The site on the Rho-binding antiterminator from Shewanella poses a problem of mixed chemistry. Its helical surface sets aliphatic and aromatic side chains beside acidic ones, and the neighbouring loops add basic and amide groups. A binder, here a 122-residue nanobody, has to cover the nonpolar area without leaving buried polar groups unpartnered. All structures and effects described here come from computation rather than experiment.

Target sequence: MKQSEEQNILACEYHDYIEIICLYRYNVTITLTDNRLIQGQFHTTGFTTHQQHKYEVIKGFDDNQHPIEVKLTEIVKIDVNNQNAQFSSVRFDL

Starting nanobody: QVQLQESGGGLVQAGGSLRLSCAASGNISSIQLTGWYRQAPGKEREFVAGILSSGFTLYADSVKGRFTISRDNAKNTVYLQMNSLKPEDTAVYYCAVAIPSDDPGEPADIYWGQGTQVTVSS

Computed backbone of the complex, before any changes:
């Protein structure tokens, strides 16, 4: 229905912002639903399995070069720290 | 591997309109994002507008509601329609494209046009 398509459209726009972040390897700060902050650079999306459930994640490295994965459903906001970026901030309203 | 040809710059009165074009040739199927940037004298280059291969568009806050980016796939050309122009829009405008690197560990390759001057007189 139209409300489902609007939510799906918002989900599609969500992936568009992530594509840009990964394409340019932006240094970003991600605010999570539990208020944690994660800072790093991300290069791709993928899936992770937890208790036999698949979750879509963004994959990258934090500022200490440790590999990290962030579940897309746990993202509240992404702030881009680079200058001359395509955008400076995006909020994920789900 | 990608050539960009910009056109459409010029002199215009404040409140006027101008349309920039960026025609791409070469290995254009690899382009993931086409963007417009601008640089005024003494200032850093700044992002103006972008369009993803998916059709998704983004704008700098300073141009939202006045500028529209669009793509004509048949002509392999991206346009920037600039309306309600202000003197602070005066700058050299650059087209740039981002192409994913063949090496997945590397950021995208960016190709730049030569730039086109836009001058908005008061």
């Amino acid at each position: 229905m139209k409300q489902s398509e609007e939510q799906n459209i918002l989900a599609c726009e969500y992936h568009d912002y992530i594509e840009i972040i990964c394409l340019y390897r932006y240094n970003v700060t991600i605010t999570l639903t539990d208020n944690r902050l994660i800072q790093g650079q991300f290069h791709t999306t993928g899936f992770t399995t937890h208790q036999q459930h698949k979750y879509e994640v963004i994959k990258g490295f934090d500022d200490n070069q440790h590999p990290i994965e962030v579940k897309l459903t746990e993202i509240v906001k992404i702030d881009v720290n680079n200058q001359n970026a395509q955008f400076s901030s995006v909020r994920f309203d789900l | 591997q990608v050539q960009l040809q910009e056109s459409g710059g010029g002199l215009v009165q404040a409140g006027g309109s101008l349309r920039l074009s960026c025609a791409a040739s070469g290995n254009i199927s690899s382009i993931q994002l086409t963007g417009w940037y601008r640089q005024a004298p003494g200032k850093e280059r700044e992002f103006v507008a972008g369009i993803l291969s998916s059709g998704f568009t983004l704008y700098a806050d300073s141009v939202k509601g006045r500028f529209t980016i669009s793509r004509d796939n048949a002509k392999n050309t991206v346009y920037l329609q600039m309306n309600s122009l202000k003197p602070e829009d005066t700058a050299v405008y650059y087209c740039a494209v981002a192409i994913p690197s063949d090496d997945p560990g590397e950021p995208a390759d960016i190709y730049w046009g030569q730039g086109t001057q836009v001058t908005v007189s008061s």

Residues are numbered sequentially along each chain, not by an antibody convention. In the starting model, CDR1 and CDR2 lie against target E13, D16, Y17, I20 and L23, CDR3 runs past target L23, Y24 and R25, and the framework reaches target Q86. Each round mutates the parent sequence, meaning the best design so far.

## Round 1

When L52S and P100A are introduced into the parent sequence, predicted binding is greatly weakened. In the parent, L52 in CDR2 rests against target D16 and I20, and P100 in CDR3 against target L23. The variant has no reliable pose. Both replacements remove nonpolar surface, a plausible cost beside these aliphatic target residues.

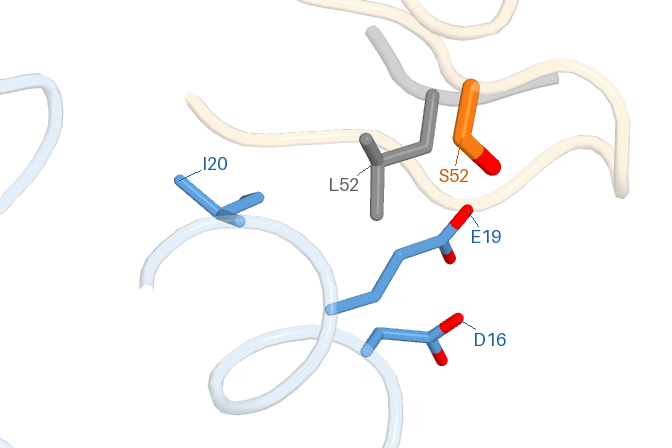
L52S beside target D16, E19 and I20, with the old side chain in gray, the new one in orange and target residues in blue. In every panel, a dashed line is a polar contact in that particular model; the text follows the consensus of the predictions, so the two can differ.

## Round 2

With L52Y and I110L, predicted affinity is reduced. The nanobody docks differently: position 52 leaves target D16 and I20 for T44 and K59, while position 110 in CDR3 leaves target Y24 for H66 and P67. The larger ring or the altered branching may fit the original site poorly.

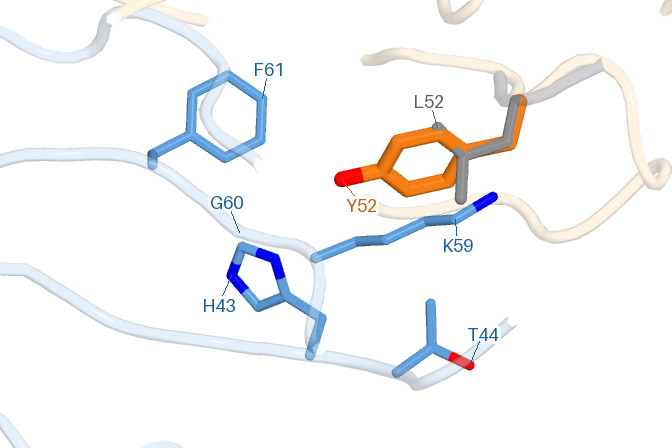
L52Y with target H43, T44, K59 and F61, the parent superposed on the variant's pose.

## Round 3

Introducing L52R and L58A is expected to lower binding sharply. No dependable pose emerges. L58 in CDR2 normally touches target Y17, I20, Q86 and F87, a span that alanine is too short to cover. Arginine at 52 could in principle pair with target D16, but it also brings charge next to target I20.

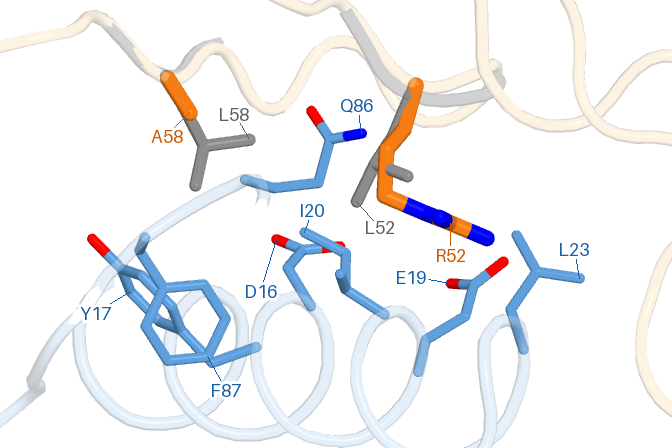
L52R and L58A with target D16, Y17, I20, Q86 and F87, the variant superposed on the parent's pose.

## Round 4

The modelled interface with F56W and G105S is far worse than the parent's. F56 in CDR2 lies across target E13, D16 and Y17, whereas G105 in CDR3 only grazes target R25. The larger indole might crowd the helix, but the variant cannot be placed reliably enough to tell.

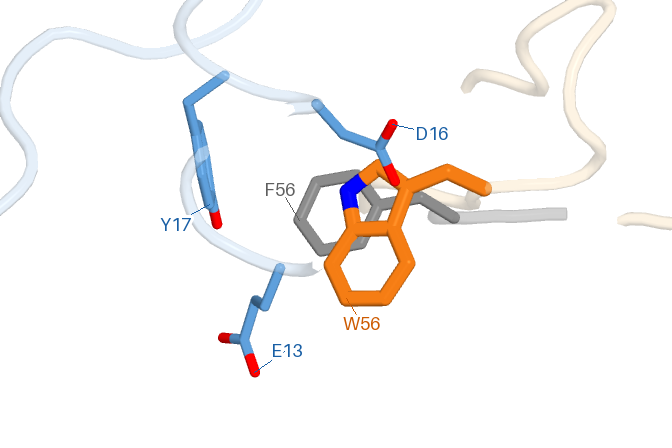
F56W beside target E13, D16 and Y17.

## Round 5

Together, A98M and A108G push predicted binding steeply downward. In the parent's CDR3, A98 sits against target L23 and Y24, and A108 both touches target L23 and forms a backbone-to-backbone hydrogen bond with it. The variant's position is uncertain. Methionine may overfill a tight space, and glycine may loosen the bonded segment.

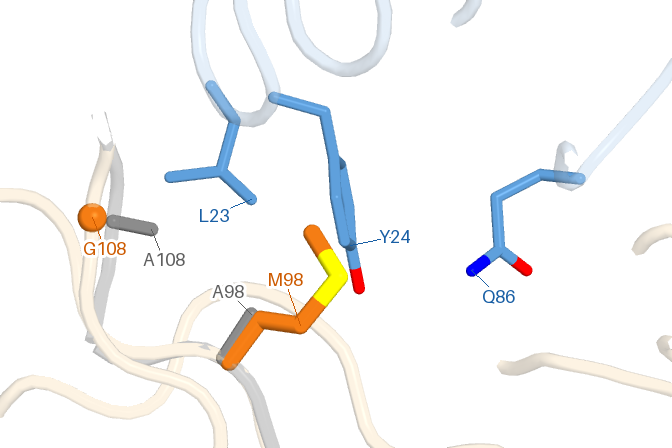
A98M and A108G with target L23, Y24 and Q86, the variant superposed on the parent's pose.

## Round 6

Once G105S and P107V are made, the nanobody is predicted to grip the target far more loosely. No convincing complex forms in the model. P107 lies against target R25 in the parent, and its ring restricts the backbone, so valine may leave CDR3 less well shaped for that contact.

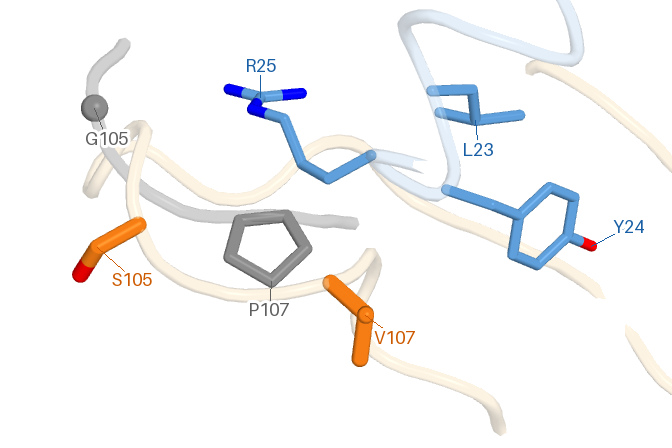
P107V and G105S near target L23, Y24 and R25.

## Round 7

When P100M and P107E enter the parent sequence, computed binding is much weaker. The prolines that meet target L23 and R25, respectively, are both gone, and the pose is unresolved. Glutamate offers a charge complementary to target R25, but any benefit may be outweighed by a more flexible loop.

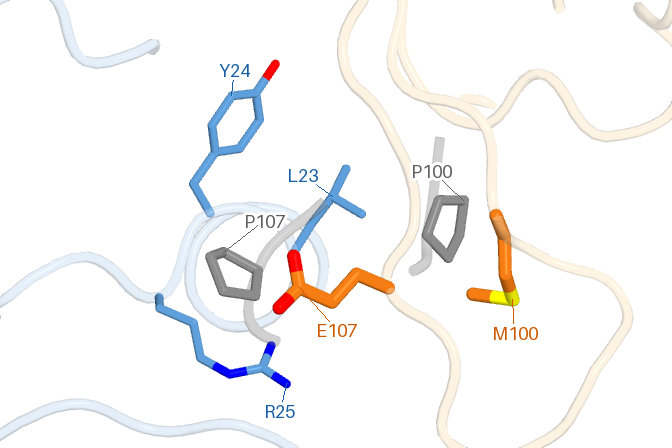
P107E and P100M with target L23, Y24 and R25, the variant superposed on the parent's pose.

## Round 8

Predicted affinity after G105S and E106A is improved. The backbone hydrogen bond to target R25 moves from position 106 to S105, leaving A106 in only marginal contact. Since E106 bonded through its backbone, its acidic side chain may have contributed little. The gain belongs to the pair, but it suggests that G105S was not the main liability in rounds 4 and 6. Both mutations enter the parent sequence.

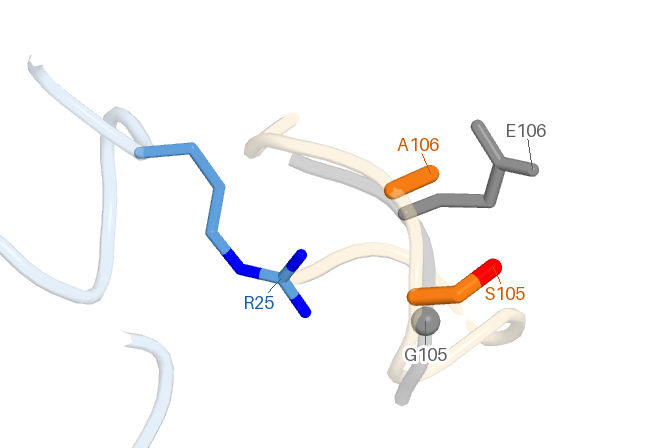
E106A and G105S beside target R25.

## Round 9

Introducing L33I and F56V is predicted to lower binding substantially. L33 in CDR1 contacts target I20 in the parent, and F56 covers target E13, D16 and Y17. The variant yields no trustworthy pose. Both new residues branch close to the backbone, and valine lacks the breadth of an aromatic ring, so the helix may be less well covered.

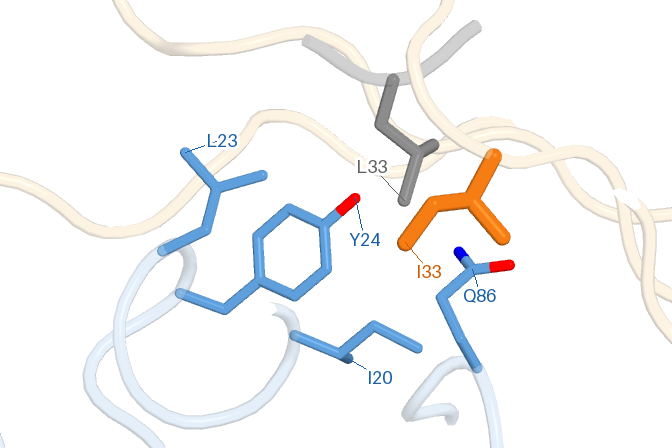
L33I among target I20, L23, Y24 and Q86.

## Round 10

With L58F and P104Y, the computed interface is much poorer than the parent's. F58 still meets target I20 and Q86, Y104 in CDR3 keeps the backbone hydrogen bond to target R25, and binder L33 even gains contact with target L23. These contacts do not explain the decline.

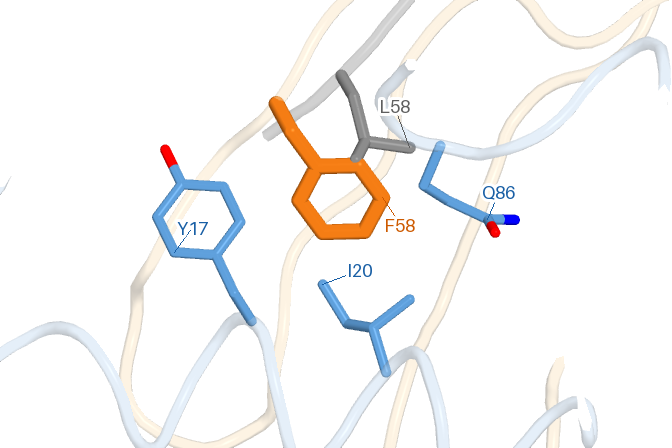
L58F beside target Y17, I20 and Q86.

## Round 11

In combination, L33V and I110Y drive predicted binding far downward. Position 33 trades target I20 for L23, and Y110 stays against target Y24. Elsewhere, framework Y37 loses its hydrogen bond to target Q86, suggesting that the changed side-chain sizes alter how the nanobody is seated.

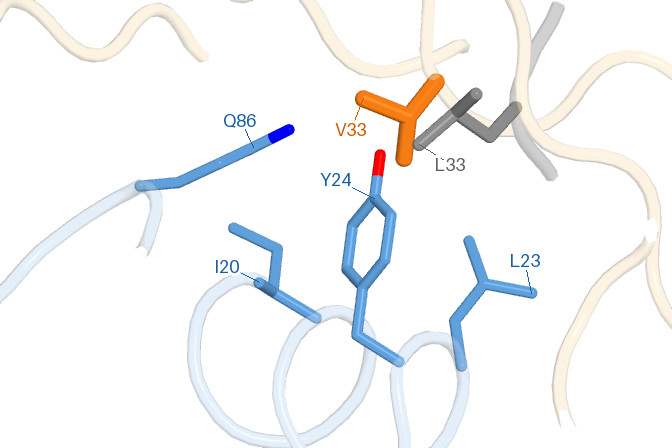
L33V among target I20, L23, Y24 and Q86.

## Round 12

Once Q32N and S105N are made, the expected grip is much looser than the parent's. Q32 in CDR1 had touched target L23, and S105 had bonded to target R25 through its backbone. Asparagine at 32 holds a polar amide nearer the backbone, which may suit the target leucine poorly, though there is no reliable pose to confirm this.

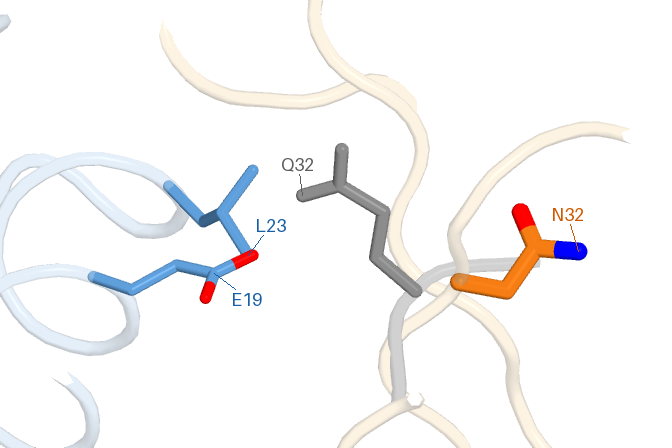
Q32N beside target E19 and L23.

## Round 13

When A106W and P107W are introduced, modelled binding is severely weakened. A106 only brushes target R25 in the parent, while P107 lies against it. Tryptophan can stack on arginine, but no settled pose appears. Adjacent indoles may be too bulky, and the constraint of P107 is again lost.

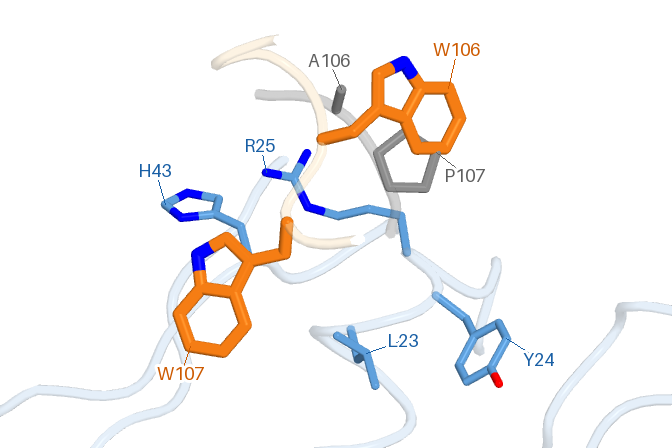
P107W and A106W with target L23, Y24, R25 and H43, the variant superposed on the parent's pose.

## Round 14

After Q32L and P104I, computed affinity is greatly reduced. The pose shifts, taking position 32 from target L23 to K59, P67, I68 and E69, and position 104 from target R25 to T48, H50, Y55 and K71. Framework R45 loses its backbone hydrogen bond to target N84, and binder A98 parts from target L23. Added hydrophobicity does not secure the original site here.

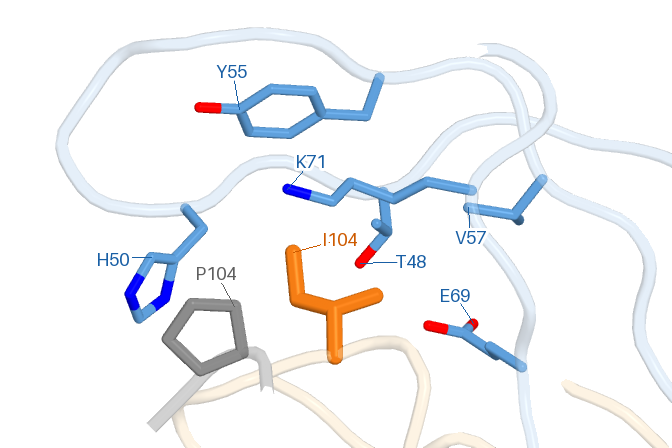
P104I with target T48, H50, Y55 and K71, the parent superposed on the variant's pose.

## Round 15

Introducing S101A and S105Y is predicted to raise binding. Y105 retains the backbone hydrogen bond to target R25 and extends its ring onto target H43 and F61, strand residues well suited to aromatic packing. Position 101 in CDR3 has no lasting target contact before or after. The ring is the likelier explanation, although it is not tested alone. Both mutations are carried forward.

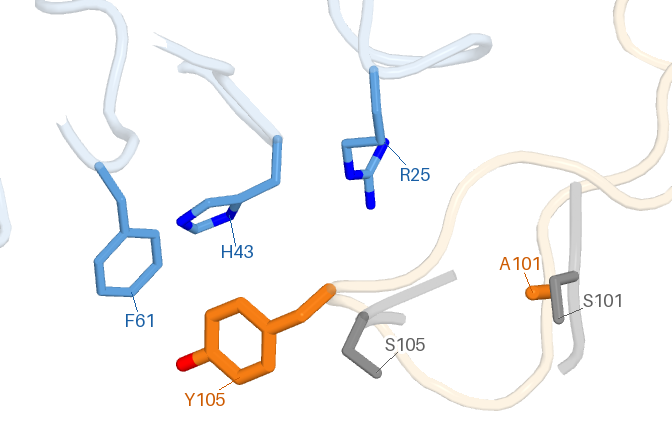
S105Y and S101A with target R25, H43 and F61.

## Round 16

The interface predicted for P100L and P104A is worse than the parent's. L100 still touches target L23 and A104 still bonds to target R25 through its backbone, but binder L58 loses target F87. With the local contacts preserved, the prolines may matter mainly for loop shape.

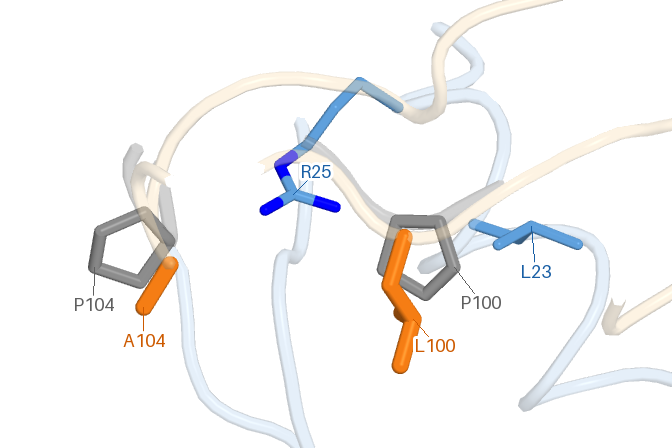
P104A and P100L beside target L23 and R25.

## Round 17

Y105Q and I110M together send computed binding sharply downward. Q105 keeps the backbone bond to target R25 and the contact with target F61, but no longer reaches target H43. M110 remains on target Y24, while binder L58 loses target F87. The result is consistent with a benefit from the ring at 105, though the flexible methionine may also carry a cost.

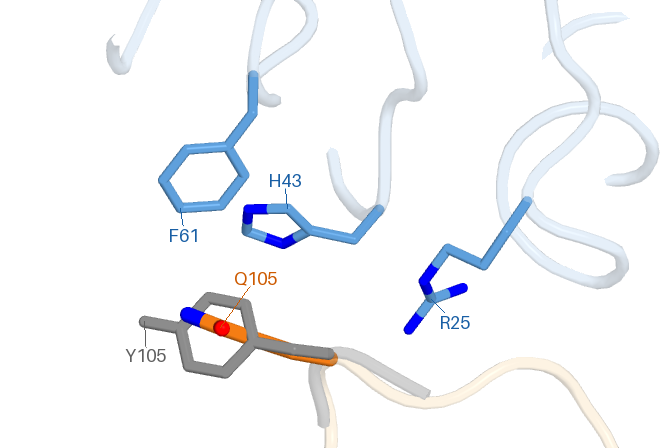
Y105Q with target R25, H43 and F61.

## Round 18

Once Q32A and I99V are made, the nanobody is expected to grip the target more tightly. A32 preserves the contact with target L23, and position 99 in CDR3 makes no persistent target contact in either form. The contacts leave the gain unexplained, although a small nonpolar group may suit the target leucine better than an amide does. Both mutations join the parent sequence.

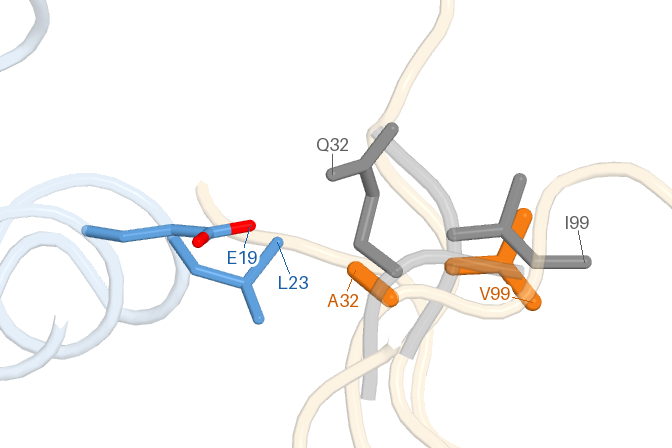
Q32A and I99V with target E19 and L23.

## Round 19

When L52H and P104T are introduced, predicted binding is markedly weakened. H52 touches and hydrogen-bonds to target E19 but gives up target D16 and I20, and binder L58 also loses target I20. T104 maintains the backbone bond to target R25. The new polar contact apparently fails to compensate for uncovering the isoleucine, replacing the proline, or both.

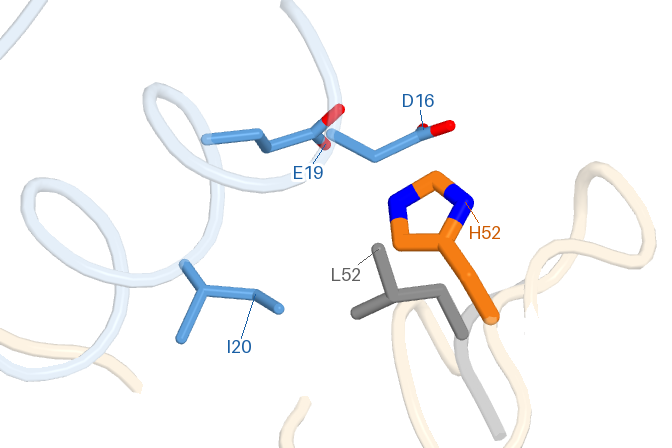
L52H beside target D16, E19 and I20.

## The resulting design

The best design is the round 18 variant, which differs from the start by Q32A, I99V, S101A, G105Y and E106A. Its predicted binding is far better than that of the starting nanobody, and its interface is modelled with confidence.

Final nanobody: QVQLQESGGGLVQAGGSLRLSCAASGNISSIALTGWYRQAPGKEREFVAGILSSGFTLYADSVKGRFTISRDNAKNTVYLQMNSLKPEDTAVYYCAVAVPADDPYAPADIYWGQGTQVTVSS

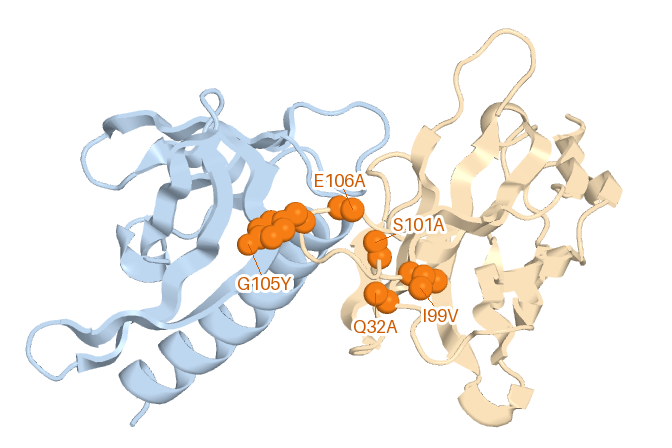
The final complex, with the target in pale blue, the binder in pale orange and side chains that differ from the start as orange spheres.

## What the target asks of a binder

The predictions favor closely fitted nonpolar side chains over the target's helical surface. Binder L33, L52 and L58 surround target I20, and F56 spans target E13, D16 and Y17. Compact A32, A98, P100 and A108 gather around target L23, while I110 meets target Y24. An aromatic residue at binder position 105 appears to extend this interface usefully to target H43 and F61.

Polar recognition in the model relies heavily on backbone hydrogen bonds. Binder positions 104, 105 and 106 bond this way to target R25, A108 to target L23, and R45 to target N84. Binder S54 and Y37 add hydrogen bonds to target D16 and Q86, respectively. Target R25 appears to need a suitably shaped loop more than an opposing charge.

The predictions disfavor replacing the binder prolines at 100, 104 and 107, placing polar or charged residues at 52, and changing the size or branching of the side chains at 33, 56, 58 and 110. Exchanging the alanines at 98 and 108 also fares badly. Because every round changes two residues, these preferences are inferred from paired mutations and are less certain for any single position.